Client: The site I want to bind on a MaoC-like domain-containing protein from Chloroflexota is mostly loops and strand surface, with charged, polar and aromatic side chains mixed together. How can an antibody Fv satisfy the polar groups and still find enough to pack against?

The target sequence is: MPVISKEIKQKNLNAYAKASGDDNPLHLDPEFAAKTQFGGIIAHGMLTLAFVSEMMAAAHGRDWLESGGLRVRFKGAAYVGDRVDVWGNLAKEDGLSRNYSVGVRNSTSGQELITGTAGLDIKQG

The starting Fv, numbered sequentially along each chain, is: VH: QVQLQQSGAELVRAGSSVKMSCKASGYNLRGSFINWVKQRPGQGLEWIGYINLNNGVTSYNEKFKGKTTLTVDRSSSTAYMQLRSLTSEDAAVYFCARSTASIGNGGLGPFDSWGQGTTLTVSS VL: DIQMTQTTSSLSASLGDRVTISCRASQDIDERLNWYQQKPDGTVKLLIYYADDLYSGVPSRFSGSGSGTDYSLTISNLEHEDIATYFCQQYYSPPATFGGGTKLEIK

A model of the two together, with the target as the first chain:
């Protein structure tokens, strides 16, 4: 699988908020975030899930874009400054169908952020 | 990995207070909560509450709000639990345990590292 | 508060056996359930979280299952090191609450 490793940066959270419409101050406002149980700004869960989709698209191109699907559990959080690593392993191959075990690990904290499965159909030719 | 080192056993007179400590070390301390758990002899485990190691935000089991105060010294990564107005019901082993932020649950996530426990004996 | 019940307080089994420890919640906890092992010397370790996710470094002979109100921990191929008390714990809603524990002995 392609290697995807990202540092969580505030500018990327700001850009994601503008693009997605998810402007929850937990992801944007350091004073607000400092008072929550998290104690600081965390990345949007959907942004870190998008890194899994990025890996799958890099590996499978149009096949992923046309037939790809994700089923995941959101577990931990990634803070601004944390490094996150996307991982994936082929779990099942059935004809043209492929199922991967996938996830995102926070390599700064050592915690899993996302675990789940990614499925797609491979096209012939 | 995270290690938690608790202060030593305490023998304390009924009616007084005690303060015990839980020092966290390791490279994974960001986003850590220190949870406190009571275990009386021959009995199960009771959750007392947590404190965020980085900002001091607390959550208490209602049963323990009048009994306990949780604090943190952020510079030494040490959490403290004070028990007041001690009675024989407070005699127990007290554990600290680390959890990390969990979406939707705050600091109630799995306790992935435990201290060795501090035994509290209460004398009359 | 959510009550967690482990109806079996004590269990004896032989080396190599497969045992199942049950845990019931007083309400649906949406798989927000952990399993802990407490050794005779008092040390506590996380085994399983999120009902069925094996914690890092835990032997694969441990597994968790369940949903809704009913959960179980299965230990396959019992070894001497598995002598311990096993606790379930819900983390769906504060306060976090534990089952009463199941003490496992090897005969």
């Amino acid at each position: 699988m392609p290697v995807i490793s990202k540092e969580i940066k505030q500018k990327n959270l700001n850009a994601y908020a503008k693009a997605s419409g998810d402007d929850n101050p937990l992801h944007l406002d350091p004073e607000f975030a400092a008072k929550t149980q998290f104690g600081g700004i965390i990345a949007h869960g959907m942004l870190t899930l998008a890194f899994v989709s990025e890996m799958m698209a890099a590996a499978h191109g149009r096949d992923w874009l046309e037939s790809g699907g994700l089923r995941v559990r959101f577990k931990g959080a990634a803070y601004v400054g944390d490094r996150v690593d996307v991982w994936g392993n082929l779990a099942k191959e059935d004809g043209l169908s492929r199922n991967y075990s996938v996830g995102v690990r926070n390599s700064t904290s050592g915690q899993e952020l996302i675990t789940g499965t990614a499925g797609l159909d491979i096209k012939q030719g | 990995q995270v290690q938690l080192q608790q202060s030593g056993a305490e023998l304390v007179r009924a009616g007084s207070s005690v303060k015990m400590s839980c020092k966290a070390s390791g490279y994974n301390l960001r986003g850590s909560f220190i949870n406190w758990v009571k275990q009386r002899p021959g009995q199960g485990l009771e959750w007392i509450g947590y404190i965020n190691l980085n900002n001091g935000v607390t959550s208490y089991n209602e049963k323990f709000k009048g009994k306990t105060t949780l604090t943190v010294d952020r510079s030494s990564s040490t959490a403290y639990m004070q028990l007041r107005s001690l009675t024989s019901e407070d005699a127990a082993v007290y554990f600290c345990a680390r959890s990390t932020a969990s979406i939707g649950n705050g600091g109630l996530g799995p306790f992935d590292s435990w201290g060795q426990g501090t035994t509290l004996t209460v004398s009359s | 508060d959510i009550q967690m019940t482990q109806t079996t307080s004590s269990l004896s089994a032989s080396l190599g056996d497969r045992v199942t420890i049950s845990c019931r919640a007083s309400q649906d906890i949406d798989e927000r359930l952990n399993w802990y092992q407490q050794k005779p010397d008092g040390t506590v370790k996380l085994l399983i979280y999120y009902a069925d996710d094996l914690y890092s470094g835990v032997p694969s002979r441990f597994s968790g299952s369940g949903s809704g109100t009913d959960y179980s921990l299965t230990i396959s191929n019992l070894e001497h090191e598995d002598i311990a008390t096993y606790f379930c714990q819900q983390y769906y809603s504060p306060p976090a609450t534990f089952g009463g524990g199941t003490k496992l002995e090897i005969k």

Consultant: Any polar group it buries needs a partner to replace the water lost. All structures and effects here are computed, with none measured by experiment. In the starting model, the heavy chain lies along the target's A34 to G39 stretch and also reaches Y79, D82, S109 and Q111, while the light chain faces the target's R73 and K75. Each variant is compared with its parent, the best design so far.

Client: What does heavy-chain G31->S + S102->P do?

Consultant: The modelled interaction gets much weaker. In the parent, G31 in CDR-H1 only grazes the target's Y79, and S102 in CDR-H3 grazes its F38 and K75. The variant has no reliable pose. Both mutations restrict backbone freedom, so loop shape may be the problem, but their effects cannot be separated.

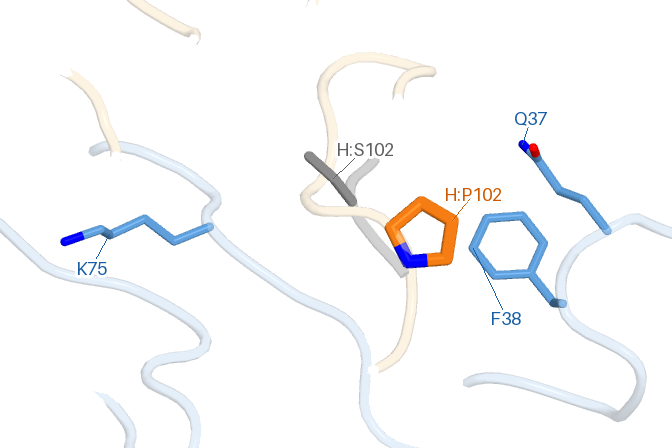
Heavy-chain S102->P near target Q37, F38 and K75, with the old side chain gray, the new one orange and target residues blue. Throughout, dashed lines are the polar contacts of just the one model drawn; the text follows the consensus of the predictions, so the two can differ.

Client: And heavy-chain G106->E + D112->F?

Consultant: That comes out far behind in the prediction. Both are in CDR-H3, where G106 brushes the target's Q37 and D112 hydrogen-bonds to its Q111. Phenylalanine's ring cannot make that bond, and glutamate adds bulk and charge where there was no side chain. Either could hurt, and the variant's placement is too uncertain to say which.

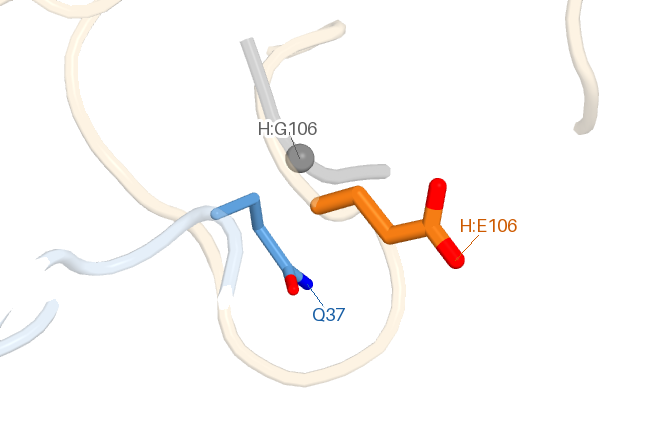
Heavy-chain G106->E with target Q37.

Client: What about light-chain Y50->A?

Consultant: It is predicted to weaken binding. This CDR-L2 tyrosine rests against the target's R73 and K75, whose long, positively charged side chains suit an aromatic face. Alanine probably offers them too little surface, although no dependable pose emerges to confirm that.

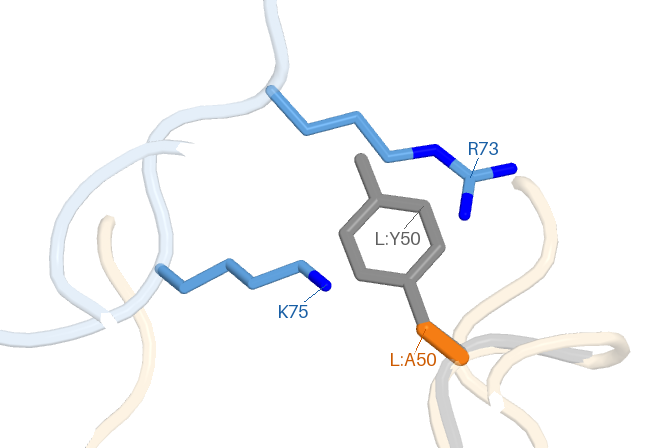
Light-chain Y50->A, laid onto the parent's pose, with target R73 and K75.

Client: How does heavy-chain N52->F + N55->Y fare?

Consultant: The modelled interface deteriorates sharply. These CDR-H2 asparagines hydrogen-bond to the target's backbone, N52 at Q37 and N55 at A34 and T36, and N55 also lies against its G39. The variant cannot be placed with confidence. Large rings presumably fit poorly where small amides meet the main chain, though either mutation could be responsible.

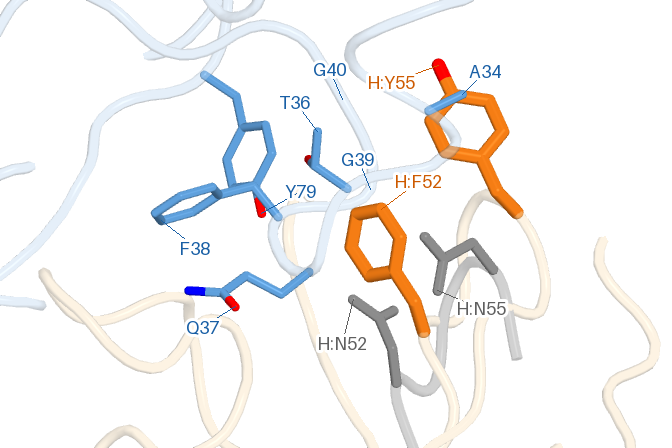
Heavy-chain N52->F + N55->Y beside the target's A34, T36, Q37, F38 and G39.

Client: What happens with light-chain Y49->P?

Consultant: The prediction puts it far behind. Y49 is a framework residue just before CDR-L2 that leans on the target's K75, and the variant has no trustworthy pose. Proline removes the ring, but it also constrains the backbone and lacks an amide hydrogen, so it may distort the neighboring loop.

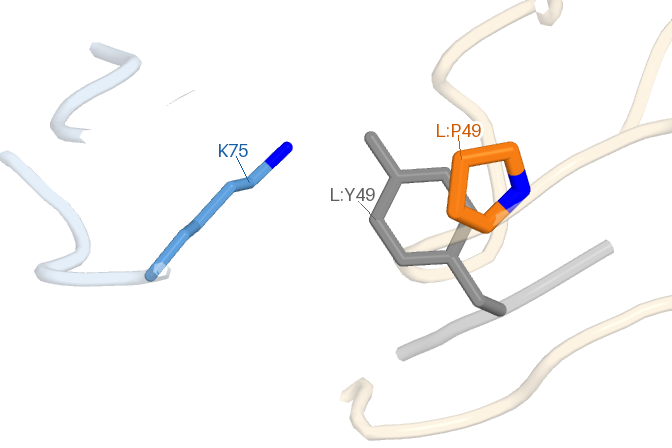
Light-chain Y49->P with target K75.

Client: And heavy-chain V57->F?

Consultant: The modelled interaction gets stronger. Valine at this CDR-H2 position only skims the target's K35, T36 and Q37, whereas phenylalanine packs against T36 and Q37. Its longer reach seems to outweigh losses elsewhere: heavy-chain T100 stops packing against the target's Q111, and heavy-chain I103 loses its main-chain hydrogen bond with the target's K75. This variant becomes the parent.

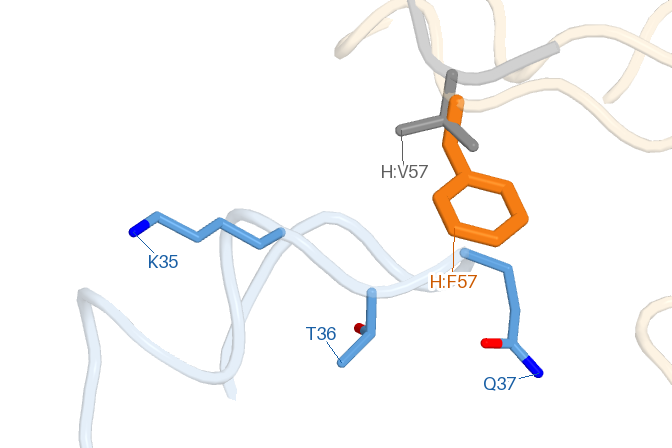
Heavy-chain V57->F with target K35, T36 and Q37.

Client: What about heavy-chain T100->S + I103->P?

Consultant: It comes out ahead in the prediction, and both CDR-H3 mutations are kept. Position 100 has only a faint contact with the target's Q111, before and after. At 103, isoleucine's packing against the target's I42 gives way to proline's against its F38. Proline sits well on aromatic rings and may steady the loop, but this pair does not isolate its contribution.

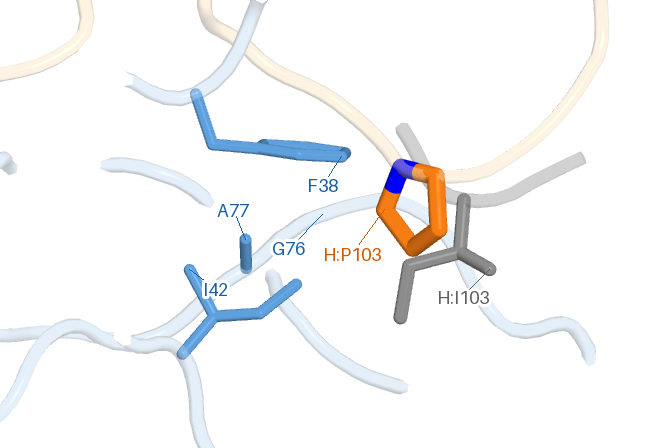
Heavy-chain I103->P among target F38, I42, G76 and A77.

Client: What does heavy-chain S100->F do?

Consultant: The modelled interface improves. Serine hardly reaches the target's Q111, while phenylalanine lies against both its S109 and Q111. Even polar residues offer surface for a ring to cover, which probably explains the gain. F100 joins the parent.

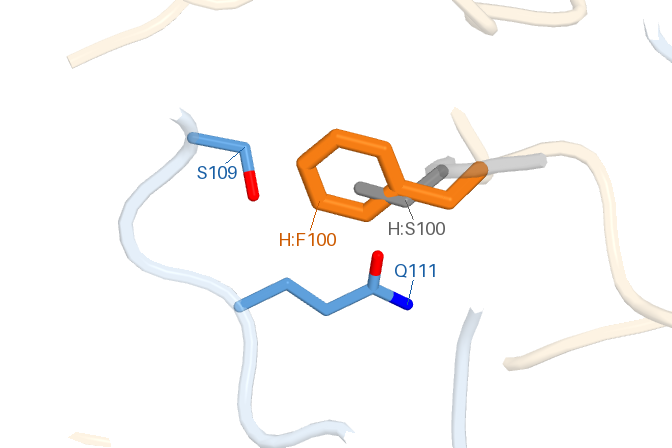
Heavy-chain S100->F with target S109 and Q111.

Client: And heavy-chain N55->S?

Consultant: The modelled interaction gets weaker. Asparagine hydrogen-bonds to the target's backbone at A34 and T36 and packs against its G39, while serine makes only glancing contact with them. Being polar is apparently not enough here, and the amide's reach seems to matter. The parent keeps N55.

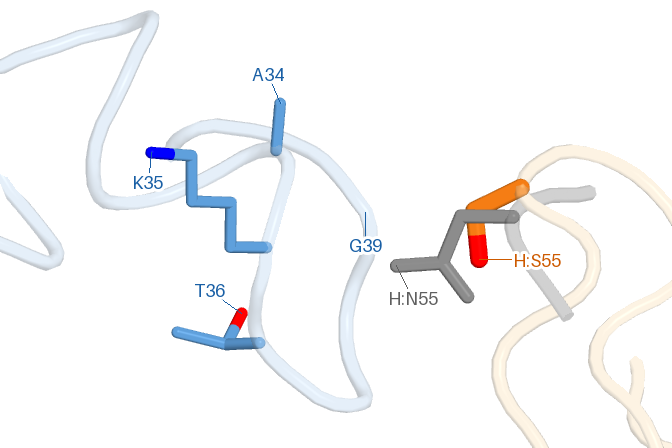
Heavy-chain N55->S with target A34, K35, T36 and G39.

Client: How about heavy-chain F33->L + light-chain Y49->N?

Consultant: The pair is predicted to strengthen binding and is carried forward. Both new residues touch the target less: L33 in CDR-H1 only grazes Q37, and N49 only grazes K75, where the rings had packed. Elsewhere, heavy-chain Y50 and A101 now pack against the target's Q37, while heavy-chain N55 loses its packing on G39. The interface may be resettling around smaller side chains, but neither mutation can take the credit alone. The result also suggests that proline's trouble at light-chain 49 goes beyond losing the ring.

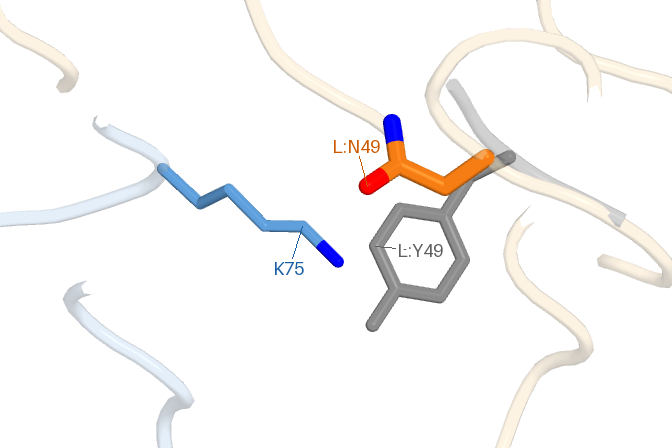
Light-chain Y49->N with target K75.

Client: What happens with heavy-chain N28->T?

Consultant: The prediction is essentially unchanged, so the parent stays. N28 in CDR-H1 packs against the target's S109 and hydrogen-bonds to its backbone, whereas threonine has no lasting contact. Heavy-chain F100 also loses its packing on S109, but heavy-chain L29 moves against that residue, which may compensate.

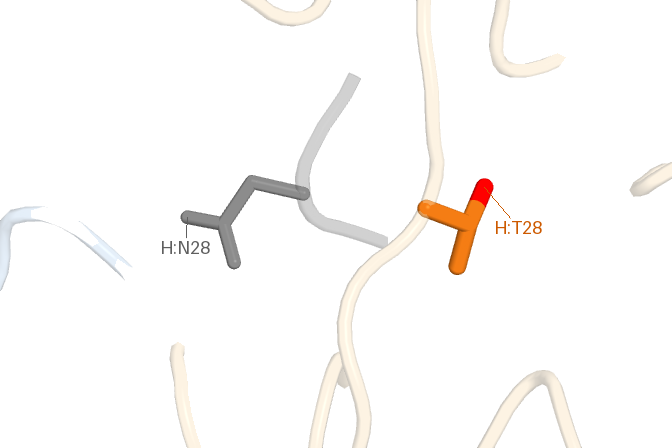
Heavy-chain N28->T, with the parent laid onto the variant's pose and no target residue close enough to be drawn.

Client: And light-chain Y50->T?

Consultant: The modelled interface deteriorates. In this parent, the tyrosine packs against the target's R73 and hydrogen-bonds to it through the backbone. Threonine packs against the target's K75 instead. Light-chain D53 loses its salt bridge to R73, and light-chain R32 comes close to that like charge. Heavy-chain Y50 also loses its packing on the target's Q37. Taken with the alanine result, this suggests that the large ring helps organize the contacts around R73, and the tyrosine stays.

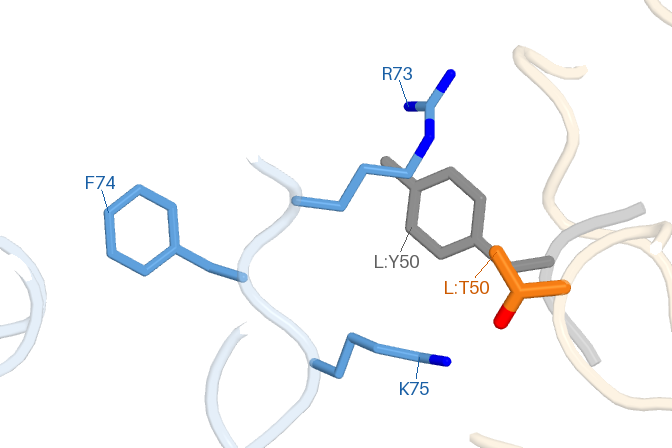
Light-chain Y50->T with target R73, F74 and K75.

Client: What about light-chain A96->S?

Consultant: The modelled interaction stays about level. Neither residue at this CDR-L3 position keeps contact with the target, so the added hydroxyl seems to have nothing there to bind. It is not kept.

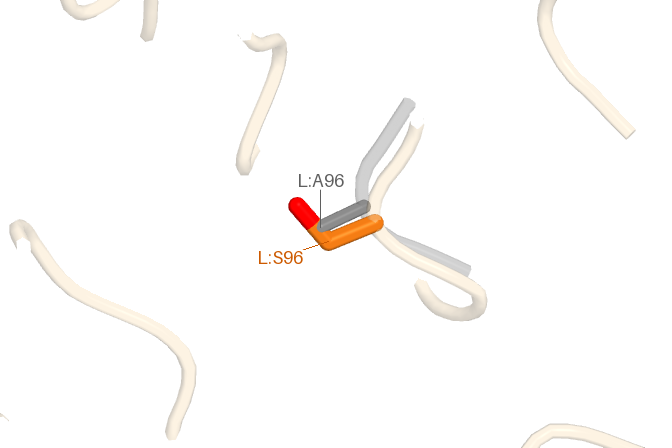
Light-chain A96->S, with no target residue close enough to be drawn.

Client: And the two together, heavy-chain N28->T + light-chain A96->S?

Consultant: They come out neither ahead nor behind in the prediction. As before, heavy-chain 28 and F100 let go of the target's S109 while heavy-chain L29 takes it up, and light-chain 96 stays out of contact. The parent is unchanged.

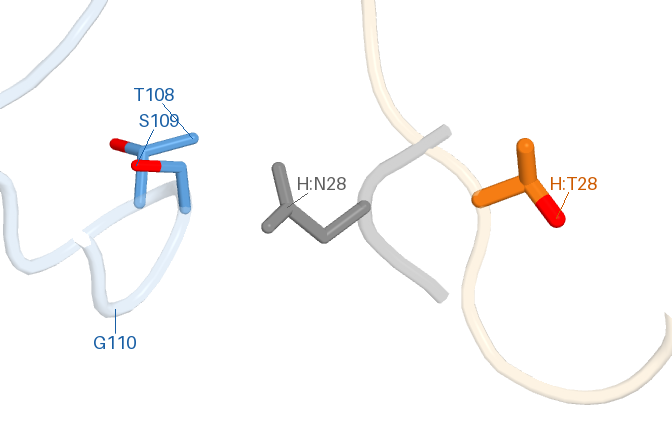
Heavy-chain N28->T near target T108, S109 and G110.

Client: What does heavy-chain L33->F + light-chain P94->L do?

Consultant: Predicted binding is about the same, and neither is adopted. The restored F33 packs against the target's Q37 again, but heavy-chain Y50 and A101 lose their packing there, and heavy-chain P103 loses its own on the target's F38. Light-chain 94, in CDR-L3, has no steady contact either way. This looks like one set of contacts traded for another, so leucine at 33 may not be essential.

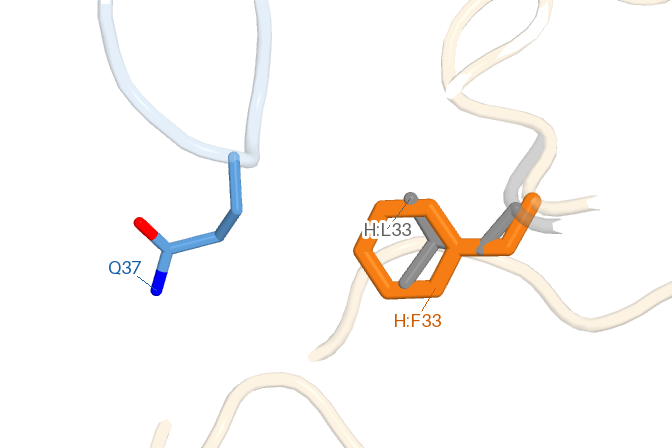
Heavy-chain L33->F with target Q37.

Client: Which design is best overall?

Consultant: The one carrying heavy-chain F33->L + V57->F + T100->F + I103->P and light-chain Y49->N. It comes out far ahead of the start in the prediction, with a confidently modelled interface, though whether it really binds is unknown.

Its sequence is: VH: QVQLQQSGAELVRAGSSVKMSCKASGYNLRGSLINWVKQRPGQGLEWIGYINLNNGFTSYNEKFKGKTTLTVDRSSSTAYMQLRSLTSEDAAVYFCARSFASPGNGGLGPFDSWGQGTTLTVSS VL: DIQMTQTTSSLSASLGDRVTISCRASQDIDERLNWYQQKPDGTVKLLINYADDLYSGVPSRFSGSGSGTDYSLTISNLEHEDIATYFCQQYYSPPATFGGGTKLEIK

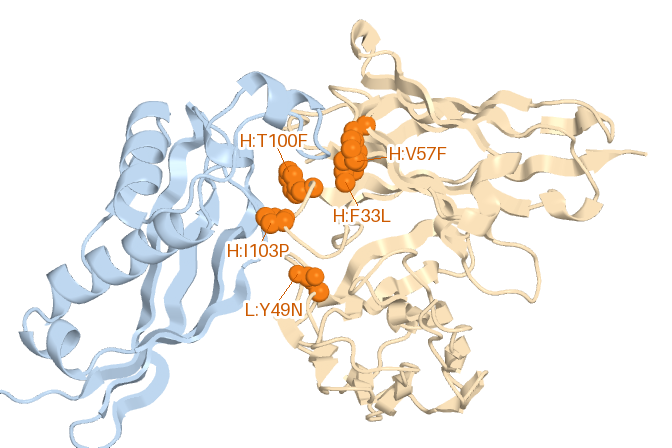
The whole final complex, with the target pale blue, the binder pale orange and side chains that differ from the start as orange spheres.

Client: So what does this target want from a binder?

Consultant: The predictions favor aromatic rings where short side chains fall shy of the surface: heavy-chain F57 on the target's T36 and Q37, and heavy-chain F100 on its S109 and Q111. They favor small amides against the target's backbone from A34 to Q37, supplied by heavy-chain N55 and, with less direct evidence, N52. Compact heavy-chain A101 and P103 cover the target's F38.

The target's R73 and K75 are best met in these models by light-chain Y50 with acidic neighbors: E31, D52 and D53 pair with R73, and D53 also with K75. Heavy-chain R30 adds a salt bridge to the target's D82 and packs on its Y79. Those charges are never varied, so their importance is inferred from contacts alone.

Heavy-chain 28 and light-chain 96 tolerate the mutations tried. The predictions argue against shrinking light-chain Y50 or heavy-chain N55, putting proline at light-chain 49, or replacing both CDR-H2 contact asparagines with rings. They also disfavor the heavy-chain pairs G31->S + S102->P and G106->E + D112->F.